The target was the small subunit of exodeoxyribonuclease 7 from Dethiosulfovibrio, and the binder was an antibody Fv.

Target sequence: MRFSEKMTLLEEIVHKLETEKLPLEDSLELFERGISLVSEAKGFLSEAEQRISMVTDKGQEPVILEGVTEDGGR

Starting binder: VH: QVQLQESGPGLVKPSETLSLTCTVSGYSMSGDDDWGWIRQPPGKGLEWIGSIDTNGLAFYNPSLKTRVTISVDTSKNQFSLKLSSVTAADTAVYYCARDVYSINEESGRLVLFLDIWGQGTMVTVSS VL: QSALTQPPSASGSPGQSVTISCTGTSSDGGRIDSISWYQQHPGKAPKLMIYEDSKRPSGVPDRFSGSKSGNTASLTVSGLQAEDEADYYCSSLDIIHLPVFGGGTKLTVL

A model of the two together, with the target as the first chain:
């Protein structure tokens, strides 16, 4: 599932939780699924933000790995 | 040509764990598709068991959730099913499939379909 | 939990048309989400025939068509051939946004 599809699923879950009267078990399943998707989305965005930060700091995209020191200047 | 193939023991004793592996060939699992397990008891309909993304996030049928674990190993191009505490009711043909998600252009809503299926493997739960 | 209801059987003669229905409540306010249809011959895996209500994958003949109106989706098989004799399943997302299959329809070609 692409990031955009995960966001669409999350929006549909949130909409359903806000607008429908669901049995408690179904609401808990939807909520748990929503929390898992939020957690994964936060990880994806944090990784993307870190990569953008590295490019901005360098002006170029070097190999960025553990133990590789890049100049933090901007 | 993408192919999926199930493998594992065809006979499982009651109360034990059913364990199956699906091997994906002709396609890398490092993409954006999800990977699902479906079962079919003899002479009965299809039941979705669960699906997993390539990052290891899985969702399960609530009726099976407490007994099911799906795992993925993208380095082996494989994903697996474990179903614990089996009974005769778990006797079925087990299929693996590729889950394809899209966003419908007209409605903006999420769409799911299963475009490629394995051939299925029969698992019998018997004393 | 939402169920997709299909007739247990359908039949037609060679060259005729048959329509198989799929009725239920979608997971989003009582509407059926985008429907897919699967064909299964005895002892074989299901094969995707229709996705997103009416789209056909490459290699599926155009005599297979899908439509949807309200809470009912339909698969129409025109120009029936002996090879069309199979079980047909619809699928959609249920009330909690998880995949669900209809009970299946056995299509007999007379």
């Amino acid at each position: 599932m692409r990031f955009s599809e995960k966001m669409t699923l999350l929006e549909e879950i949130v909409h359903k939780l806000e607008t429908e009267k669901l049995p408690l078990e179904d609401s808990l399943e939807l909520f748990e699924r929503g929390i898992s998707l939020v957690s994964e989305a936060k990880g994806f965005l944090s990784e993307a933000e870190q990569r953008i930060s590295m490019v901005t700091d360098k002006g170029q995209e070097p190999v960025i790995l553990e133990g590789v020191t890049e100049d933090g200047g901007r | 040509q993408v192919q999926l193939q199930e493998s594992g023991p065809g006979l499982v004793k009651p109360s034990e764990t059913l364990s199956l592996t699906c091997t994906v060939s002709g396609y890398s699992m490092s993409g954006d598709d999800d990977w699902g397990w479906i079962r079919q008891p003899p002479g009965k309909g299809l039941e979705w068991i669960g699906s997993i993304d390539t990052n290891g996030l899985a969702f399960y049928n609530p009726s099976l959730k407490t007994r099911v674990t799906i795992s993925v190993d993208t380095s082996k191009n494989q994903f697996s099913l474990k179903l614990s505490s089996v009974t005769a009711a778990d006797t079925a043909v087990y299929y693996c499939a590729r889950d394809v998600y899209s966003i419908n252009e007209e409605s903006g809503r999420l769409v799911l379909f299963l475009d490629i299926w394995g051939q299925g493997t029969m698992v019998t739960v018997s004393s | 939990q939402s169920a997709l209801t299909q007739p247990p059987s359908a039949s037609g003669s060679p060259g005729q048309s048959v329509t198989i229905s799929c009725t239920g409540t979608s997971s989003d306010g009582g509407r059926i989400d985008s429907i897919s249809w699967y064909q299964q011959h005895p002892g074989k895996a299901p094969k995707l025939m229709i996705y997103e209500d009416s789209k056909r994958p490459s290699g599926v003949p155009d005599r297979f068509s899908g439509s949807k109106s309200g809470n009912t989706a339909s698969l129409t098989v025109s120009g029936l051939q002996a090879e069309d004799e199979a079980d047909y399943y619809c699928s959609s997302l249920d009330i909690i946004h998880l995949p669900v299959f209809g009970g299946g329809t056995k299509l007999t070609v007379l």

The site was a mostly helical surface, where the hydrophobic L9, I13, L30 and L37 lay among charged side chains, with M1, R2, E20 and L22 in loops. Binder residues are marked HC (heavy chain) or LC (light chain) and numbered sequentially along each chain; unmarked residues are the target's. All structures and binding effects described here were computed, not measured. Each design was built on and compared with the reference, the best design up to that point.

## Design 1

HC D33→S, HC D34→T, HC F59→I and HC L110→N were combined. In CDR-H1, HC D33 had grazed M1 and HC D34 had hydrogen-bonded to its backbone. HC F59 (CDR-H2) had packed against R33 and L37, and HC L110 (CDR-H3) against E5 and L9, with a backbone hydrogen bond to E12.

Predicted binding was weaker. Both CDR-H1 replacements lost M1, HC I59 only brushed R33, and HC N110 hydrogen-bonded to E12 without the leucine's packing. New hydrogen bonds from HC N55 to E40 and HC Y101 to R33 apparently could not offset the lost hydrophobic contact.

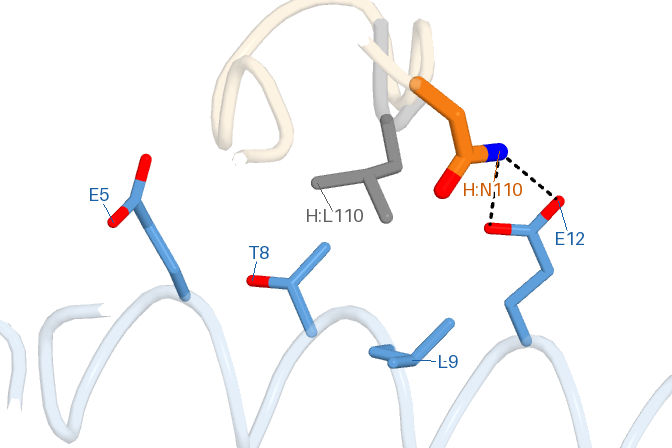
HC L110→N beside E5, T8, L9 and E12, with the old side chain gray, the new one orange and target residues blue. Only one of the repeated predictions is pictured each time, with dashes for its possible hydrogen bonds; the discussion ignores those that don't recur across predictions.

## Design 2

The mutations were HC D33→Y, HC L57→I, HC L110→V and LC I96→Y. HC D33 had skimmed M1, HC L57 (CDR-H2) had rested on S36 and E40, HC L110 on E5 and L9, and LC I96 (CDR-L3) on D26 and L30.

The design underperformed severely in silico. No reliable complex emerged, so the cause could not be traced, although three aliphatic contacts had been reshaped at once.

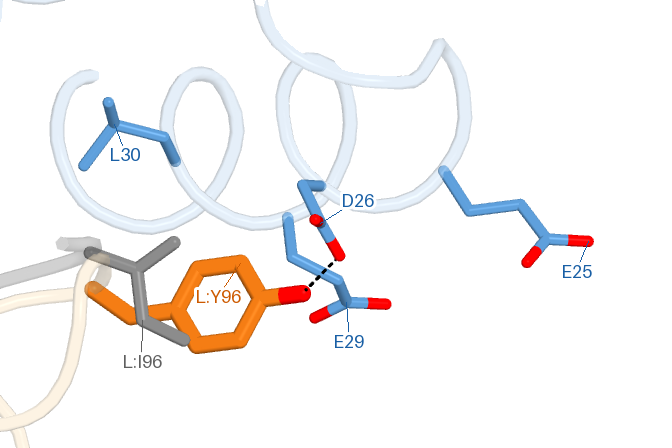
LC I96→Y near D26, E29 and L30.

## Design 3

This design carried HC D34→E, HC S102→G, HC I103→L and LC S27→L. HC D34 had bonded to the M1 backbone. In CDR-H3, HC S102 had grazed E5 and HC I103 had packed against E5 and T8. LC S27 (CDR-L1) had no lasting contact.

Weaker binding was predicted. HC E34 lay against M1 without the hydrogen bond, and HC Y101 lost E5, while HC L103 kept the isoleucine's partners. The longer glutamate or the more flexible glycine may have unsettled these loops.

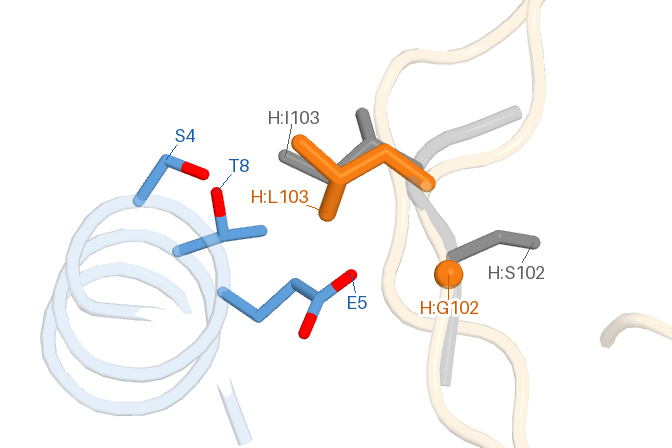
HC I103→L and HC S102→G with S4, E5 and T8.

## Design 4

LC S27→R and LC D28→G altered adjacent CDR-L1 residues, neither in steady contact with the target.

The pair outperformed the reference in silico and was carried forward. Neither new residue made a persistent contact, and HC Y101 lost E5, so contacts did not explain the gain. A more positive loop may have suited the acidic surface around D26.

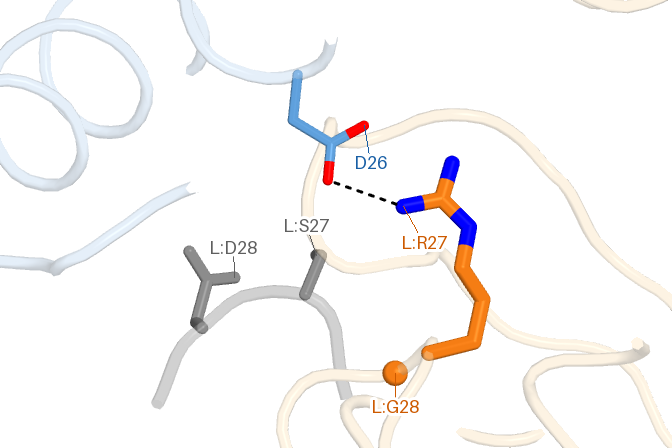
LC S27→R and LC D28→G near D26, with the old binder laid onto the new pose.

## Design 5

LC H97→L was tested alone. This CDR-L3 histidine had packed against L9, E12 and K16, hydrogen-bonded to the latter two, and bonded to R33 through its backbone.

Predicted binding was stronger, and this design became the reference. Leucine gave up the side-chain hydrogen bonds, kept the packing and backbone bond, and also reached I13; HC Y101 regained E5. The hydrophobic patch at L9 and I13 probably suited an aliphatic group better than a polar ring, despite its charged rim.

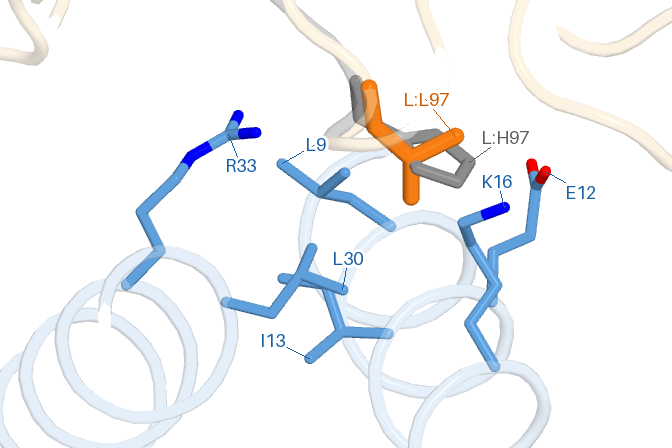
LC H97→L among L9, E12, I13, K16, L30 and R33.

## Design 6

HC D32→Q, HC D34→I, HC I103→N and LC I96→W were introduced together. HC D32 (CDR-H1) had paired with the M1 backbone and leaned on R2, HC D34 had bonded to and packed against M1, and HC I103 had covered E5 and T8. LC I96 had contacted D26, E29 and L30, its backbone bonding to R33.

Predicted binding was far weaker, and the Fv could not be placed with confidence. The bulky tryptophan or the disturbed contacts around M1 were plausible but unseparated causes.

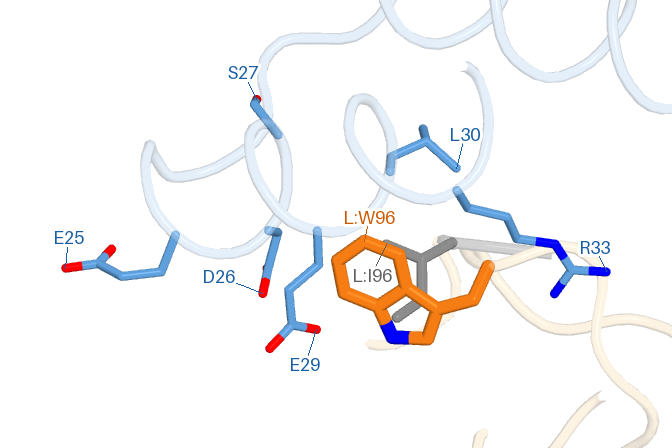
LC I96→W near D26, E29, L30 and R33.

## Design 7

HC N55→S accompanied LC I95→S. HC N55 (CDR-H2) had lightly touched K6 and E40, while LC I95 (CDR-L3) had packed against L22 and made a backbone hydrogen bond to K16.

Predicted binding was essentially unchanged. HC S55 hydrogen-bonded to E40, and LC S95 kept K16 but lost L22. Either both effects were small or they cancelled.

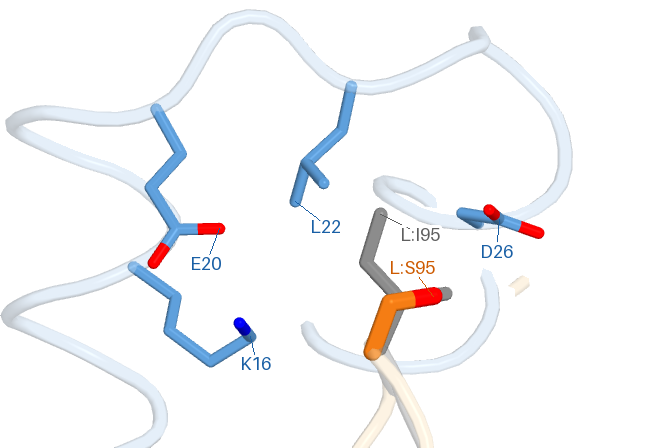
LC I95→S with K16, E20, L22 and D26.

## Design 8

HC N55→S alone replaced the asparagine that had brushed K6 and E40.

The design matched the reference in silico. Serine again bonded to E40, and HC Y101 lost E5. The new bond seemed to add little, perhaps because it competed with water. By comparison, the L22 packing lost in design 7 also appeared dispensable.

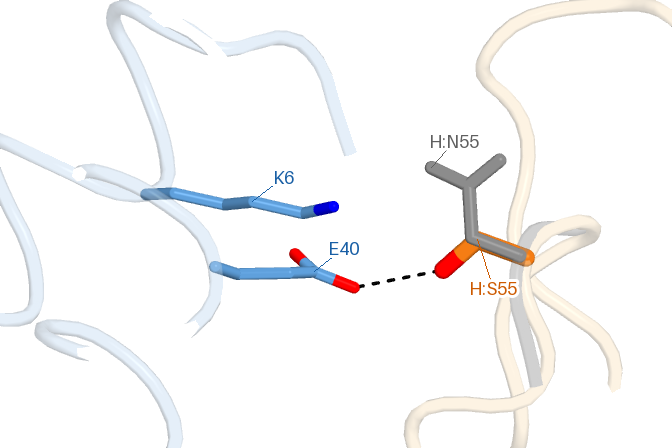
HC N55→S beside K6 and E40.

## Design 9

HC N55→S, near K6 and E40, was paired with LC I35→V, at a CDR-L1 position with no steady contact.

No clear change in binding was predicted. The E40 hydrogen bond recurred and LC V35 stayed off the target, suggesting that the missing methyl group mattered little.

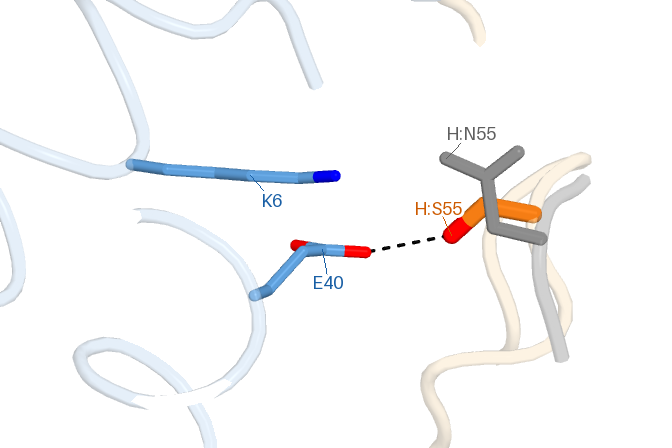
HC N55→S with K6 and E40.

## Design 10

The mutations were HC D34→L and LC R31→D. HC D34 had packed against M1 and bonded to its backbone; LC R31 (CDR-L1) had no regular partner.

This pair greatly underperformed in silico. Leucine still touched M1 but could not hydrogen-bond through its side chain. HC F59 traded R33 and L37 for M1, and framework HC P62 lost E29, suggesting a shifted pose. The charge reversal may also have repelled the acidic target.

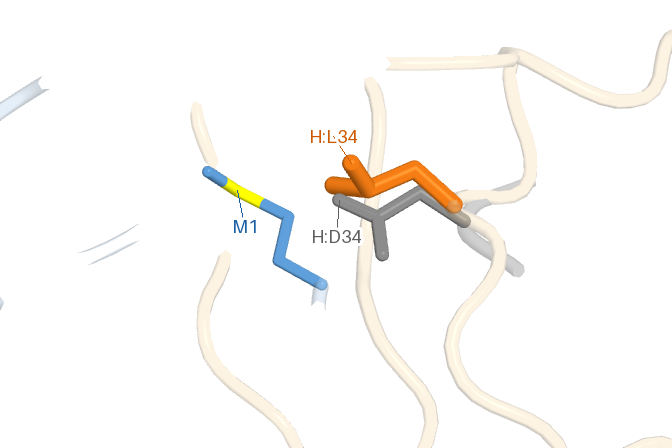
HC D34→L beside M1.

## Design 11

HC S30→T, HC G31→P, HC S102→T and LC I95→L were combined. The first two positions, in CDR-H1, had no stable contacts. HC S102 had grazed E5, and LC I95 had engaged K16 and L22.

Predicted binding stayed about level. HC P31 brushed M1, HC T102 still skimmed E5, and HC Y101 lost E5. LC L95 exchanged L22 for D26 but kept its backbone bond to K16, consistent with a tolerant side-chain position.

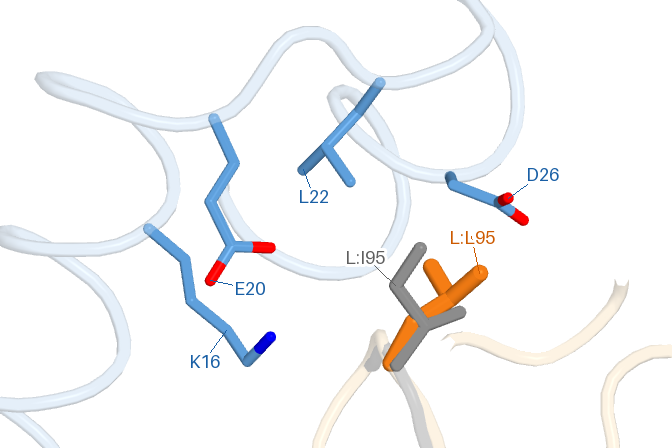
LC I95→L with K16, E20, L22 and D26.

## Design 12

HC D99→V removed a CDR-H3 charge that had no steady target partner.

In silico, the design was on a par with the reference. Valine made no lasting contact either, though LC L97 gained L30. This charge was probably too remote to matter.

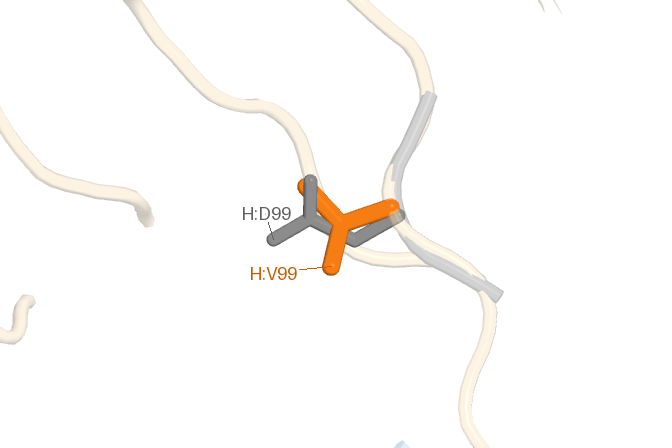
HC D99→V, with no target residue close enough to draw.

## Design 13

HC N104→H changed another CDR-H3 residue lacking a persistent contact.

Predicted binding was again similar. HC L57 picked up S36, but the histidine stayed clear of the target, which likely explained the indifference.

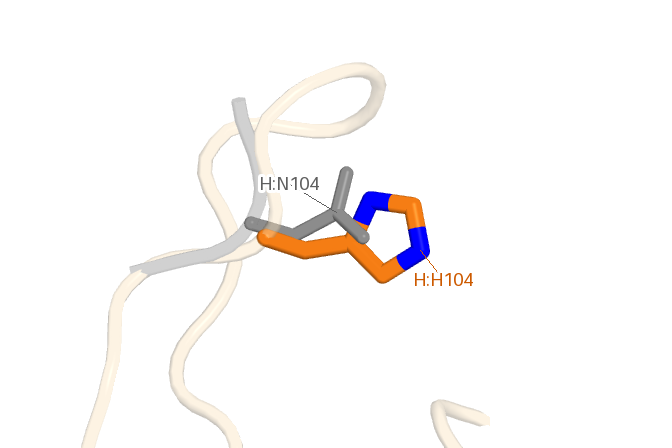
HC N104→H, with no target residue within drawing range.

## Design 14

This design combined HC D32→S, HC D33→Y, HC D53→N and HC Y101→R. HC D32 had held M1 and R2, HC D33 had grazed M1, and HC Y101 (CDR-H3) had packed against M1 and E5. HC D53 (CDR-H2) had formed a salt bridge with K6, close to the like-charged E40.

Far weaker binding was predicted, with no dependable pose. Removing acids and adding arginine near the basic R2 and K6 may have been unfavorable, so positive charge was probably not useful everywhere.

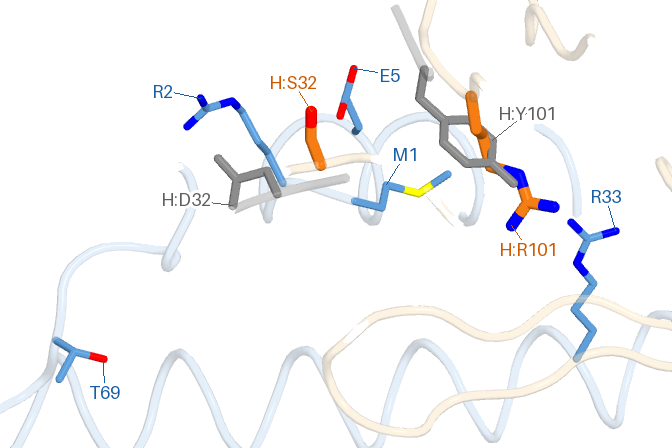
HC Y101→R and HC D32→S with M1, R2, E5 and R33.

## Design 15

HC D32→V was paired with LC I96→Y. The aspartate had contacted M1 and R2, and the isoleucine D26, E29, L30 and R33.

The design underperformed in silico. Valine preserved the aspartate's contacts. Tyrosine added a hydrogen bond to D26 but lost E29, as did HC P62, while HC K65 gained packing there. The ring may have fitted poorly, or the lost charge beside R2 may have mattered.

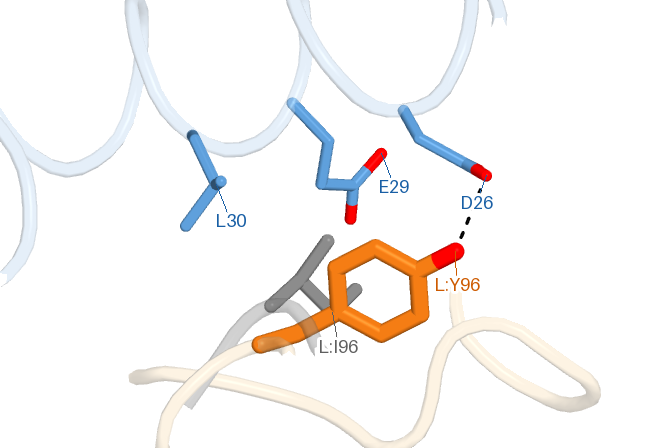
LC I96→Y against D26, E29 and L30.

## Design 16

HC S30→G, HC D34→S, HC N55→S and LC I32→M were introduced. HC S30 and LC I32 (CDR-L1) had no steady contacts, HC D34 had bonded to and packed against M1, and HC N55 had grazed K6 and E40.

Predicted binding was stronger, and all four were kept. HC S34 only brushed M1, and HC G30 and LC M32 stayed off the target, but HC S55 bonded to both K6 and E40. New packing joined HC D32 to M1, HC L57 to K6 and HC F59 to L9. Smaller side chains may have let the heavy chain settle closer. HC N55→S had been neutral alone, and no single mutation could be credited.

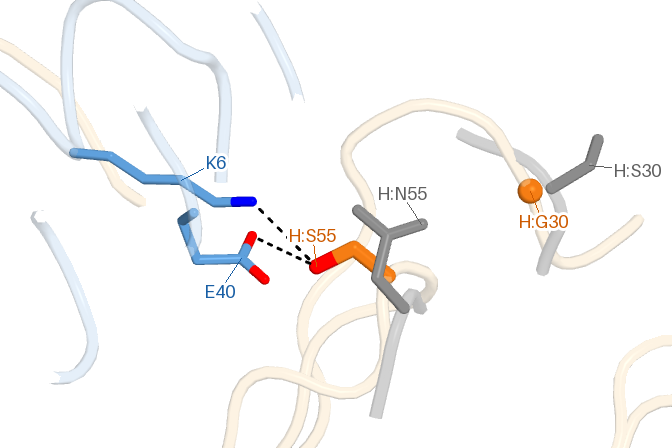
HC N55→S and HC S30→G, shown with K6 and E40.

## Final design and target preferences

Design 16 was the best overall, with a confidently modelled interface and much stronger predicted binding than the start. It carried HC S30→G, HC D34→S, HC N55→S, LC S27→R, LC D28→G, LC I32→M and LC H97→L.

Final binder: VH: QVQLQESGPGLVKPSETLSLTCTVSGYSMGGDDSWGWIRQPPGKGLEWIGSIDTSGLAFYNPSLKTRVTISVDTSKNQFSLKLSSVTAADTAVYYCARDVYSINEESGRLVLFLDIWGQGTMVTVSS VL: QSALTQPPSASGSPGQSVTISCTGTSRGGGRMDSISWYQQHPGKAPKLMIYEDSKRPSGVPDRFSGSKSGNTASLTVSGLQAEDEADYYCSSLDIILLPVFGGGTKLTVL

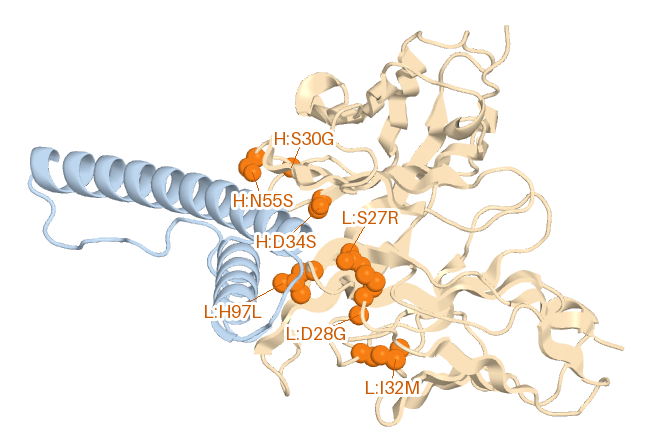
The final complex, with the target pale blue, the binder pale orange and side chains that differ from the start as orange spheres.

The predictions favored hydrophobic side chains over the helical face. The clearest case was leucine at LC 97 against L9 and I13, the only improvement isolated to one mutation. Around it, HC F59 covered L9, R33 and L37, HC L110 covered E5 and L9, LC I96 lay on L30, and HC Y101 and HC I103 met the target's N-terminal end.

The favored polar contacts matched local charge: HC D53 with K6, framework HC K65 with E29 and E32, and, in the final model, HC R109 with E12 and LC R27 with D26. HC D32 held M1 and R2, and a small hydroxyl at HC 55 bridged K6 and E40. LC 95, HC 99 and HC 104 tolerated the substitutions tried.

The predictions disfavored designs with aromatics at LC 96 or HC 33, smaller or polar replacements for HC F59 and HC L110, added negative charge in CDR-L1, or loss of the acids at HC 32 and HC 53. At HC 34, serine was the only replacement found in an improved design. All of these changes came in combinations, so they marked risks rather than individually established penalties.